Our target was a PerC family transcriptional regulator from Gammaproteobacteria, with this sequence: MSLMKTLEMFIADNPGLTSREIADAFSNFSIDSVQRTVCRLHDFNFTTRELVGSHYRYFAVNASAGCGQPTQRIDTGASDLIKNAKALQEKGLYRRAASLWFEAFQCSDLLTERERCLKERQRCLRQAKSTAKPEGQWFLAGQFNGGH

We started from this 70-residue minibinder: SPLLRELRRIAERLLDANPLSNAAIREIMYRLFEIVDRRTESPREADRILDELSDIFVDVMIEKMRRESQ

Folding the sequences together gives this model.
């Protein structure tokens, strides 16, 4: 039985915990290993999360009541997810956009749209890797009261 | 890396034999994650391998979709 499957079931039975609280329940595994696995579950949309205060809390996917309704959800749900993913991309929020592209893939019944969603997810993750580091830090540090 | 090449081949076989349903994708990912956990000695190595595997897995799904849609 994999740690990943075990944690997915645990989150379903114990919704609303932080990754640290989840890791504390699994003393047989390192805290780091459990926390990484919780993050991977979320990255592939096997769980959802909400920011509560300063920490994310994790939930099973079935918590999205009514999301399984077909037809109308497919037309408006996938289209809305795609629009929101594009908006996040334009803002440079590539990891968040990638999550919405994957969700749109899961909601879409059209083969060409599904393929496009996966391609756009990959593009966003490559952009997240290449653009995360350099640009904001240097200008703020140098210009903001630079020791006159 | 030899492990990543092996994981790609396993992913190709499993995805080729299964539909791209959310349930099948989840099951295949669980199998691949178990292999990484068994074949790596450190959490950092496993994390690096899984990060690259995530990109490979989605690329293989795209390749399968292209073959099927013609």
């Amino acid at each position: 039985m994999s740690l990943m499957k075990t944690l997915e079931m645990f989150i379903a039975d114990n919704p609303g915990l932080t990754s640290r609280e989840i890791a504390d329940a699994f003393s047989n595994f390192s805290i780091d290993s459990v926390q990484r696995t919780v993050c991977r579950l979320h990255d592939f949309n096997f769980t959802t999360r909400e920011l509560v205060g300063s920490h994310y809390r994790y939930f099973a996917v079935n918590a999205s009541a009514g999301c399984g309704q077909p037809t109308q959800r497919i037309d408006t749900g996938a289209s809305d997810l795609i629009k929101n993913a594009k908006a996040l991309q334009e803002k440079g929020l590539y990891r968040r956009a990638a999550s919405l592209w994957f969700e749109a893939f899961q909601c879409s019944d059209l083969l060409t749209e599904r393929e496009r969603c996966l391609k756009e997810r990959q593009r966003c993750l490559r952009q997240a890797k290449s653009t995360a580091k350099p640009e904001g830090q240097w200008f703020l540090a140098g210009q903001f009261n630079g020791g006159h | 890396s030899p492990l990543l090449r092996e994981l790609r081949r396993i992913a190709e076989r499993l995805l080729d034999a299964n539909p791209l349903s959310n349930a099948a994708i989840r099951e295949i990912m669980y199998r691949l994650f178990e292999i990484v956990d068994r074949r790596t000695e450190s959490p950092r190595e496993a994390d690096r391998i899984l990060d690259e595997l995530s990109d490979i897995f989605v690329d293989v799904m795209i390749e399968k979709m292209r073959r099927e849609s013609q």

Every structure, and every verdict on whether a swap raised, lowered or preserved binding, was computed rather than measured.

Our first mutant carried p.Met61Arg, in the binder's third helix, and its predicted interface was less stable than that of the start, our baseline. Met61 had only grazed the target's Phe102 and Leu118. With arginine there, the complex could not be modelled reliably, so we can only infer that a charge was unwelcome beside those hydrophobic side chains. We kept methionine.

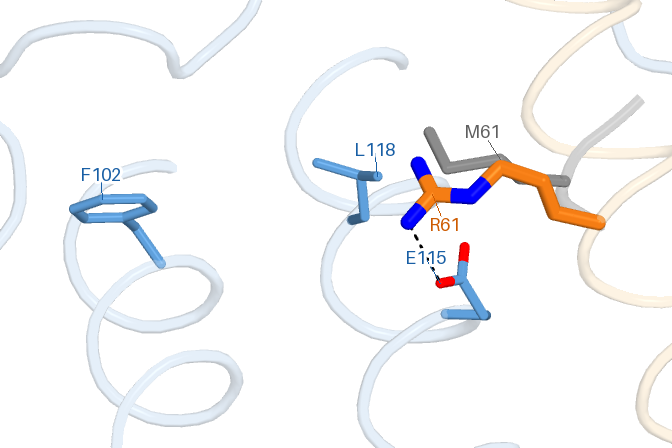
Here is p.Met61Arg, with the old side chain in gray, the new one in orange, and target residues Phe102, Glu115 and Leu118 in blue. These views use one predicted model apiece and draw its polar contacts as dashes; the text counts only contacts that most of the models share.

Next came p.Leu20Pro, in a loop, together with p.Asn22Leu, in helix 2. Judged against the baseline, their computed effect on binding was a reduction. Leu20 had made a backbone hydrogen bond to the target's Arg114, and Asn22 had rested against its Gln106. No dependable pose emerged for the mutant. Proline restricts the backbone and leucine removes a polar amide, so either could have been responsible, and we retained neither.

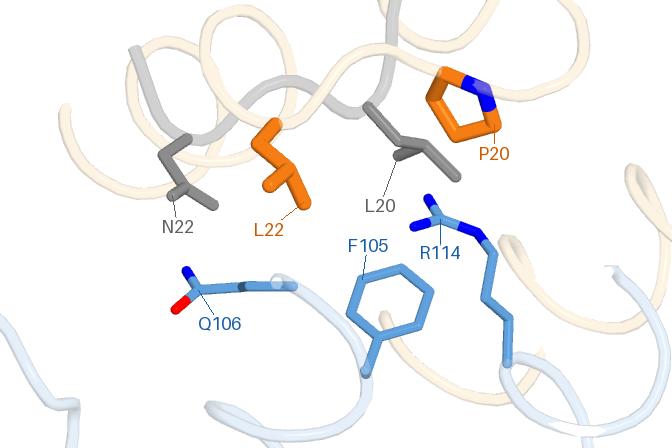
The swaps p.Leu20Pro and p.Asn22Leu appear with target Phe105, Gln106 and Arg114.

With p.Arg26Tyr, in helix 2, predicted affinity slipped. Arg26 had lain against the target's Phe46 while forming a salt bridge with its Glu8. The mutant's placement was uncertain, but tyrosine cannot supply a positive charge, so losing that bridge was a plausible cause. Arginine stayed.

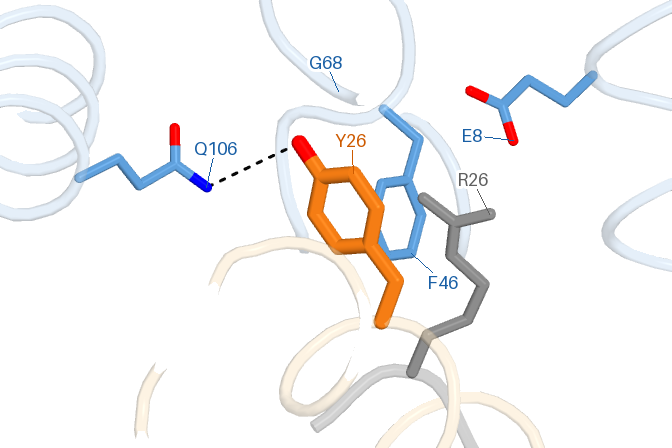
This is p.Arg26Tyr, with target residues including Glu8, Phe46 and Gln106.

Back in helix 3, p.Met61Phe lowered modelled affinity relative to the baseline. Methionine's light touch on the target's Phe102 and Leu118 again gave way to an unreliable pose. Since a charged side chain and an aromatic one had both fared worse, this spot may have needed something at once nonpolar and slender. The baseline stood.

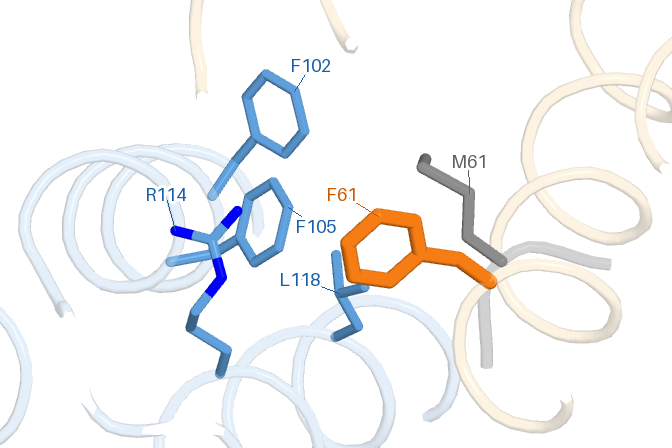
Here p.Met61Phe is drawn with target Phe102, Phe105, Arg114 and Leu118.

We then had p.Pro43Glu and p.Ala46Arg, both early in helix 3, and the interface was predicted to be far more stable. Pro43 had scarcely reached the target's Asp32 and Arg36, and Ala46 its Arg40. Now Glu43 lay against target Phe29 and hydrogen-bonded to both the backbone and side chain of Ser30, while Arg46 hydrogen-bonded to target Ser33. Longer polar side chains apparently reached partners the short ones could not, although we cannot divide the credit. This pair entered the baseline.

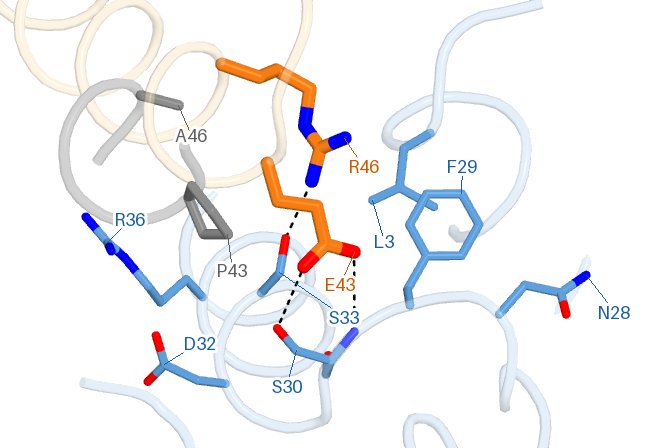
The swaps p.Pro43Glu and p.Ala46Arg appear with target residues including Phe29, Ser30, Ser33 and Arg36.

The next mutant combined p.Asn22Leu in helix 2 with p.Asp47Gln in helix 3, and the computed result was a reduction in binding. Leu22 still touched the target's Gln106 but lost asparagine's hydrogen bond to its backbone. Gln47 stayed against target Arg36, trading a hydrogen bond with Ser33 for one with Arg40. The binder's Glu43 and Arg46 also lost hydrogen bonds to the target's serine side chains. That frayed network may explain the drop, though neither swap was isolated. We discarded both.

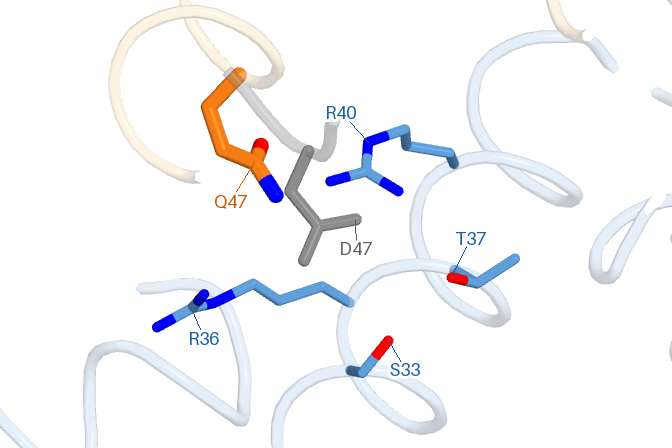
This view shows p.Asp47Gln with target Ser33, Arg36, Thr37 and Arg40.

When p.Asp47Glu was made alone, expected affinity was essentially preserved. Glutamate kept aspartate's hydrogen bond to the target's Ser33 and its contact with Arg36, and added a salt bridge and a backbone hydrogen bond to Arg40. The additions brought no clear benefit, suggesting that either acid suited this arginine-rich patch. We stayed with aspartate.

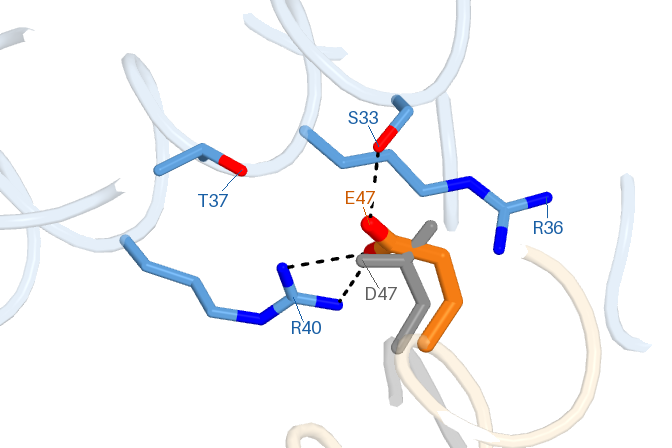
Here is p.Asp47Glu beside target Ser33, Arg36, Thr37 and Arg40.

In helix 2, p.Met29Tyr kept predicted affinity near baseline. Like methionine, tyrosine nestled against the target's Phe44 and Phe46, and it also reached Met4. Elsewhere, however, the binder's Asn22 and Asp37 lost hydrogen bonds to the target's backbone. Perhaps the gains and losses cancelled, and the swap was not carried forward.

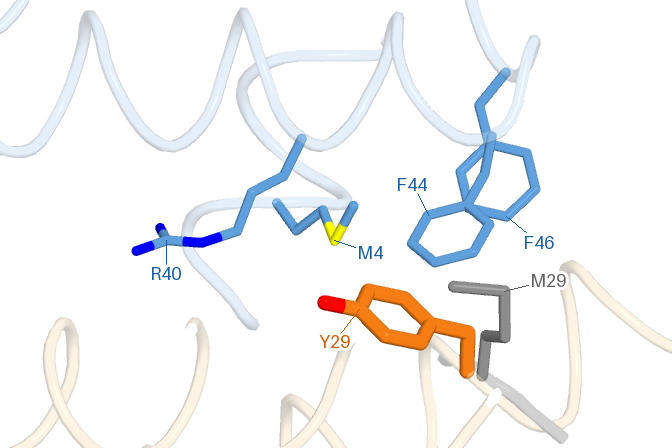
The swap p.Met29Tyr is shown with target Met4, Arg40, Phe44 and Phe46.

After p.Met65Leu, late in helix 3, the modelled interface was more stable. Both side chains leaned on the target's Arg114 and Glu115, but leucine contacted Phe105 where methionine had contacted Leu111. The binder's Val58 also picked up target Phe44. Leucine favors helices and has less flexibility to lose on binding, which may have helped it settle against the aromatic ring. This became our baseline.

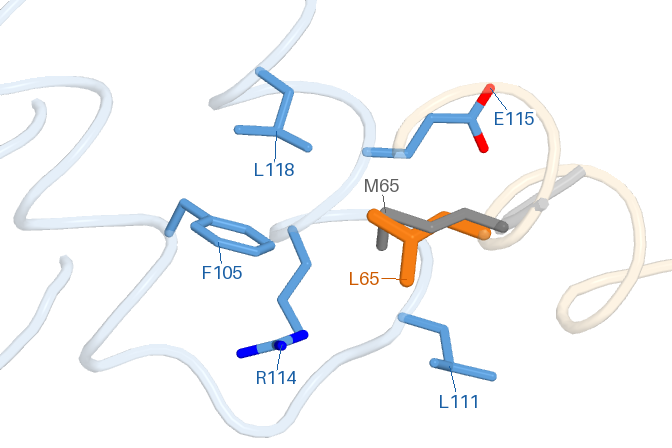
Here p.Met65Leu appears among target Phe105, Leu111, Arg114, Glu115 and Leu118.

At the other end of that helix, the computed effect of p.Glu43Ile was weaker binding. Glutamate had touched the target's Phe29 and Ser33 and hydrogen-bonded to Ser30, whereas isoleucine merely brushed those serines. A hydrocarbon side chain cannot accept hydrogen bonds, and proline had made little contact here too, so polar reach seemed to matter. We kept Glu43.

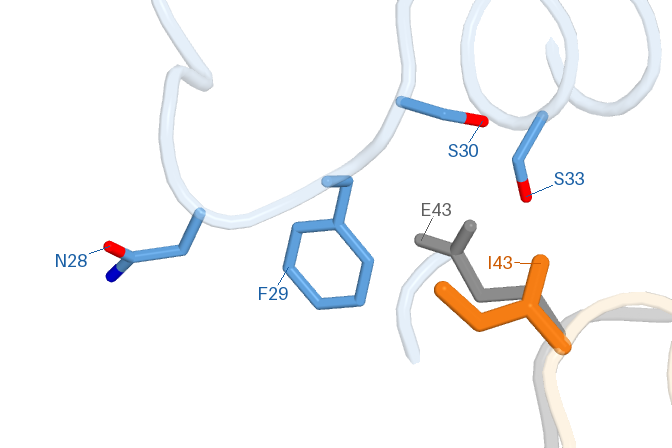
This is p.Glu43Ile with target Asn28, Phe29, Ser30 and Ser33.

With p.Glu68Leu, near the binder's C terminus, predicted affinity climbed. Glutamate had hardly met the target's Leu111, but leucine packed against it. Giving that hydrophobic side chain a nonpolar partner was the likely benefit, even though the binder's Glu43 and Asp47 gave up some contact elsewhere. Leu68 joined the baseline.

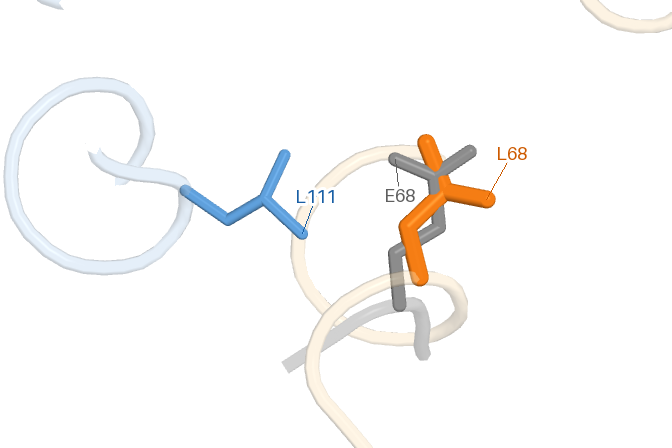
Here we see p.Glu68Leu beside target Leu111.

Together, p.Asp47Asn and p.Arg66Pro, both in helix 3, lowered modelled affinity far below the baseline. Asn47 lost the hydrogen bond to the target's Ser33 and bonded to Arg40 instead. Arg66 had formed a salt bridge with target Glu115, while Pro66 only skimmed Leu111. Proline also lacks the backbone hydrogen that a helix relies on, making it a natural suspect, but this mutant could not separate the swaps. Neither was kept.

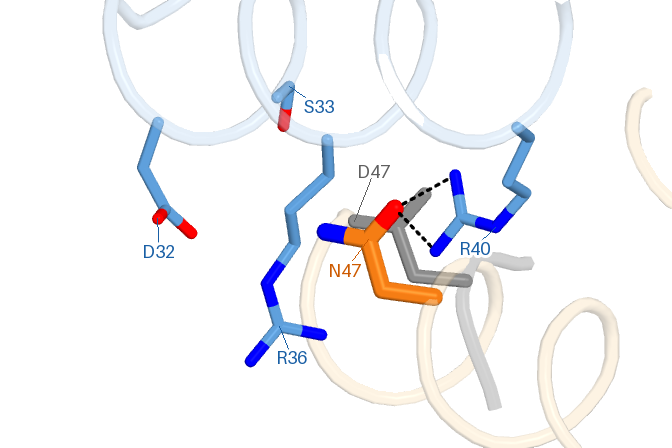
This view shows p.Asp47Asn with target Asp32, Ser33, Arg36 and Arg40.

Then came p.Phe33Ala, in helix 2, after which the predicted interface was more stable. Phenylalanine had pressed against the target's Met4, and alanine made only glancing contact with Ser2 and Met4. Yet the binder's Met29 now reached target Met4, Tyr30 reached target Leu41, and Glu43 regained target Ser33. Removing the bulky ring may have let the surrounding surfaces fit better. We took Ala33 into the baseline.

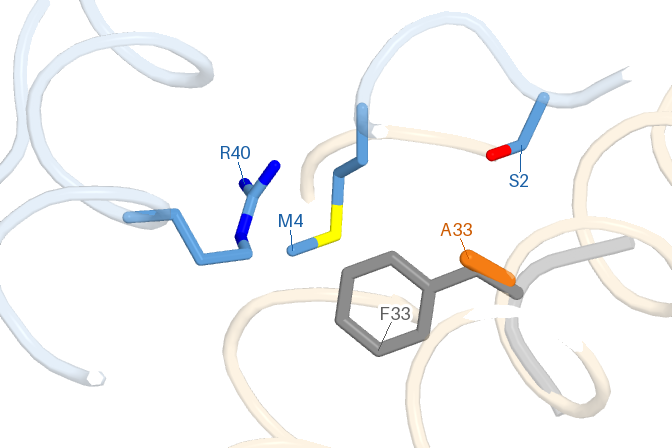
The swap p.Phe33Ala is drawn with target Ser2, Met4 and Arg40.

For p.Ile25Gln in helix 2, paired with p.Leu50Met in helix 3, the computed effect on binding was neutral. Gln25 retained isoleucine's contact with the target's Phe105, touched Phe46 and hydrogen-bonded to Gln106, while the binder's Asn22 lost its own bond to that glutamine. Met50, like leucine, lay on target Arg40. This looked more like a reshuffling than a net gain, and the baseline stood.

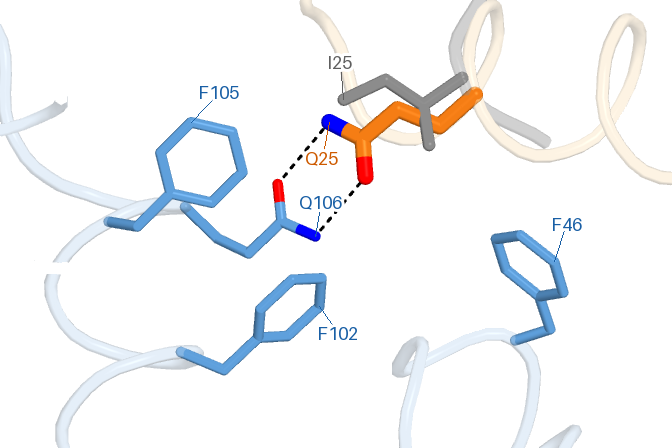
Here is p.Ile25Gln with target Phe46, Phe102, Phe105 and Gln106.

With p.Val58Ala, midway along helix 3, expected affinity held roughly steady. Valine had touched the target's Phe44, Leu118 and Gln122, and alanine kept only Gln122. Other binder residues may have compensated, since Asp55 gained a salt bridge to target Arg126, Asp59 a hydrogen bond to Gln122, and Leu65 a contact with Leu118. Valine remained.

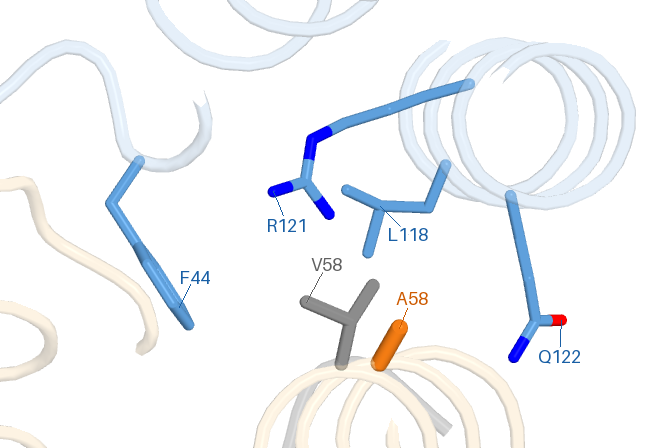
This is p.Val58Ala among target Phe44, Leu118, Arg121 and Gln122.

Farther along that helix, p.Leu65Ile left predicted affinity at about baseline. Isoleucine retained the target's Arg114 and Glu115 but exchanged Phe105 for Leu111, much as methionine had been arranged. So the Phe105 contact alone could not explain leucine's earlier advantage, and a compact, branched side chain may have mattered more. We kept leucine.

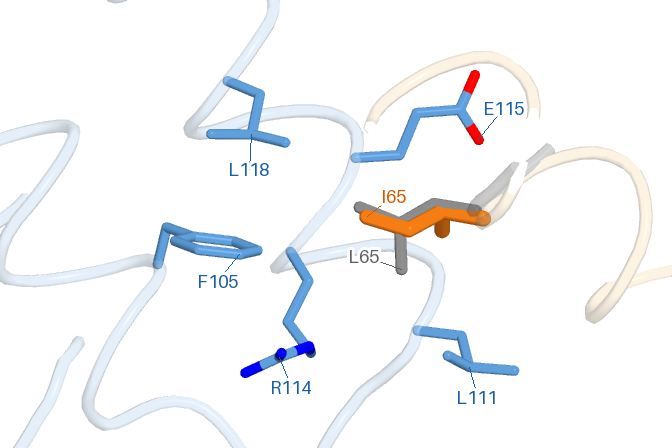
Here p.Leu65Ile appears with target Phe105, Leu111, Arg114, Glu115 and Leu118.

After p.Asp55Tyr, also in helix 3, the modelled interface was about as stable as before. Aspartate's salt bridge to the target's Lys129 disappeared, while tyrosine lay across Gln122, Leu125 and Arg126, with a hydrogen bond to Arg126 and a backbone one to Gln122. Broader contact apparently made up for the lost charge pairing without surpassing it, so Asp55 stayed.

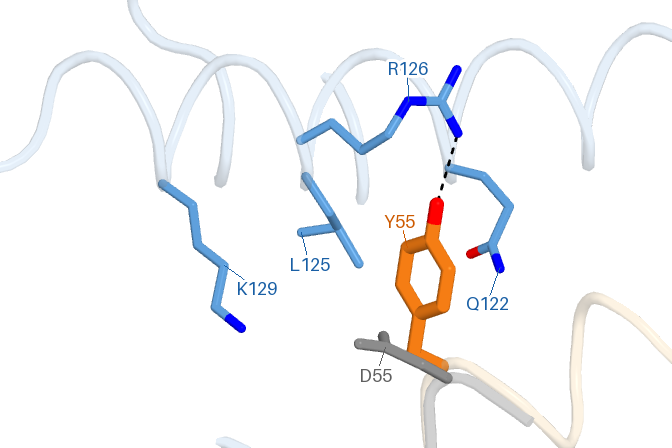
The swap p.Asp55Tyr is shown with target Gln122, Leu125, Arg126 and Lys129.

Next door, p.Ser54Phe had a neutral effect on computed binding. Serine had touched the target's Phe44, and phenylalanine added Met4 and Arg40. The binder's Met29 lost its contact with target Met4, however, so the ring may partly have taken over an existing role. We retained serine.

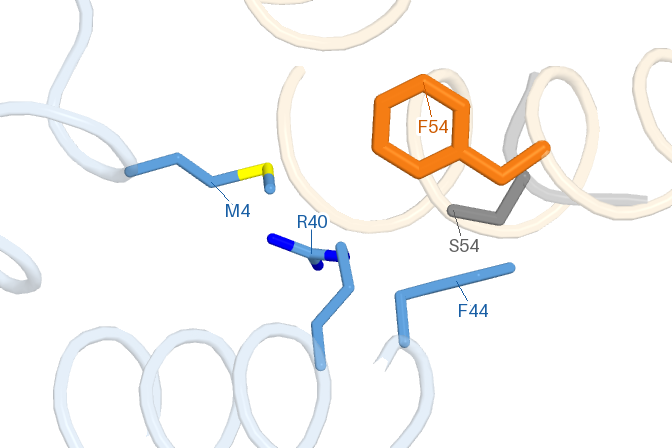
Here is p.Ser54Phe beside target Met4, Arg40 and Phe44.

The best design overall therefore carried p.Phe33Ala, p.Pro43Glu, p.Ala46Arg, p.Met65Leu and p.Glu68Leu. It had a confidently modelled interface and was predicted to bind far better than the start. Its sequence was: SPLLRELRRIAERLLDANPLSNAAIREIMYRLAEIVDRRTESERERDRILDELSDIFVDVMIEKLRRLSQ

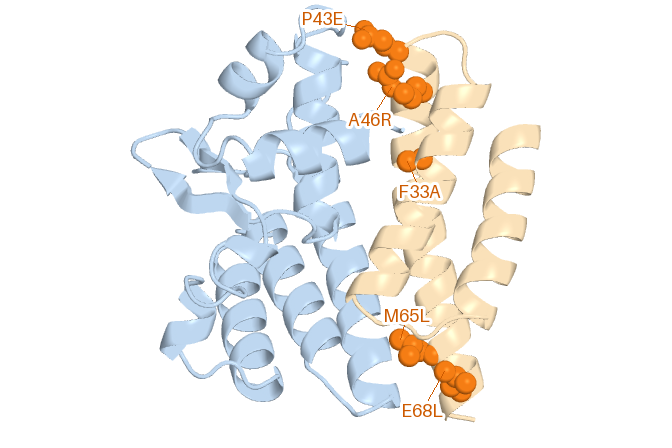
The whole final complex shows the target in pale blue, the binder in pale orange, and side chains that differ from the start as orange spheres.

So what did this target want from a binder? Early in helix 3, the predictions favored polar side chains with reach: Glu43 for the target's Ser30, introduced alongside Arg46 for its Ser33. Either acid served at binder position 47, and nearby Asp51 paired with target Arg36 and Arg40. Later in that helix, they favored nonpolar side chains: a slender methionine at 61 against target Phe105 and Leu118, leucine or isoleucine at 65, and leucine at 68 against target Leu111. Among them, the binder's Arg66 supplied a positive charge for target Glu115.

In helix 2, the favored arrangement kept Asn22 bonded to the target's Gln106, Arg26 paired with its Glu8, and Met29 and Tyr30 on the hydrophobic patch around its Met4 and Phe46, with a small residue at binder position 33. Binder positions 25, 29, 50, 54, 55 and 58 tolerated the alternatives we saw, and extra contacts did not by themselves improve predicted binding.

The predictions argued against arginine or phenylalanine at 61, tyrosine at 26 and isoleucine at 43. More tentatively, because these swaps came in pairs, they also disfavored proline at 20 or 66, leucine at 22, and a neutral amide in place of the acid at 47.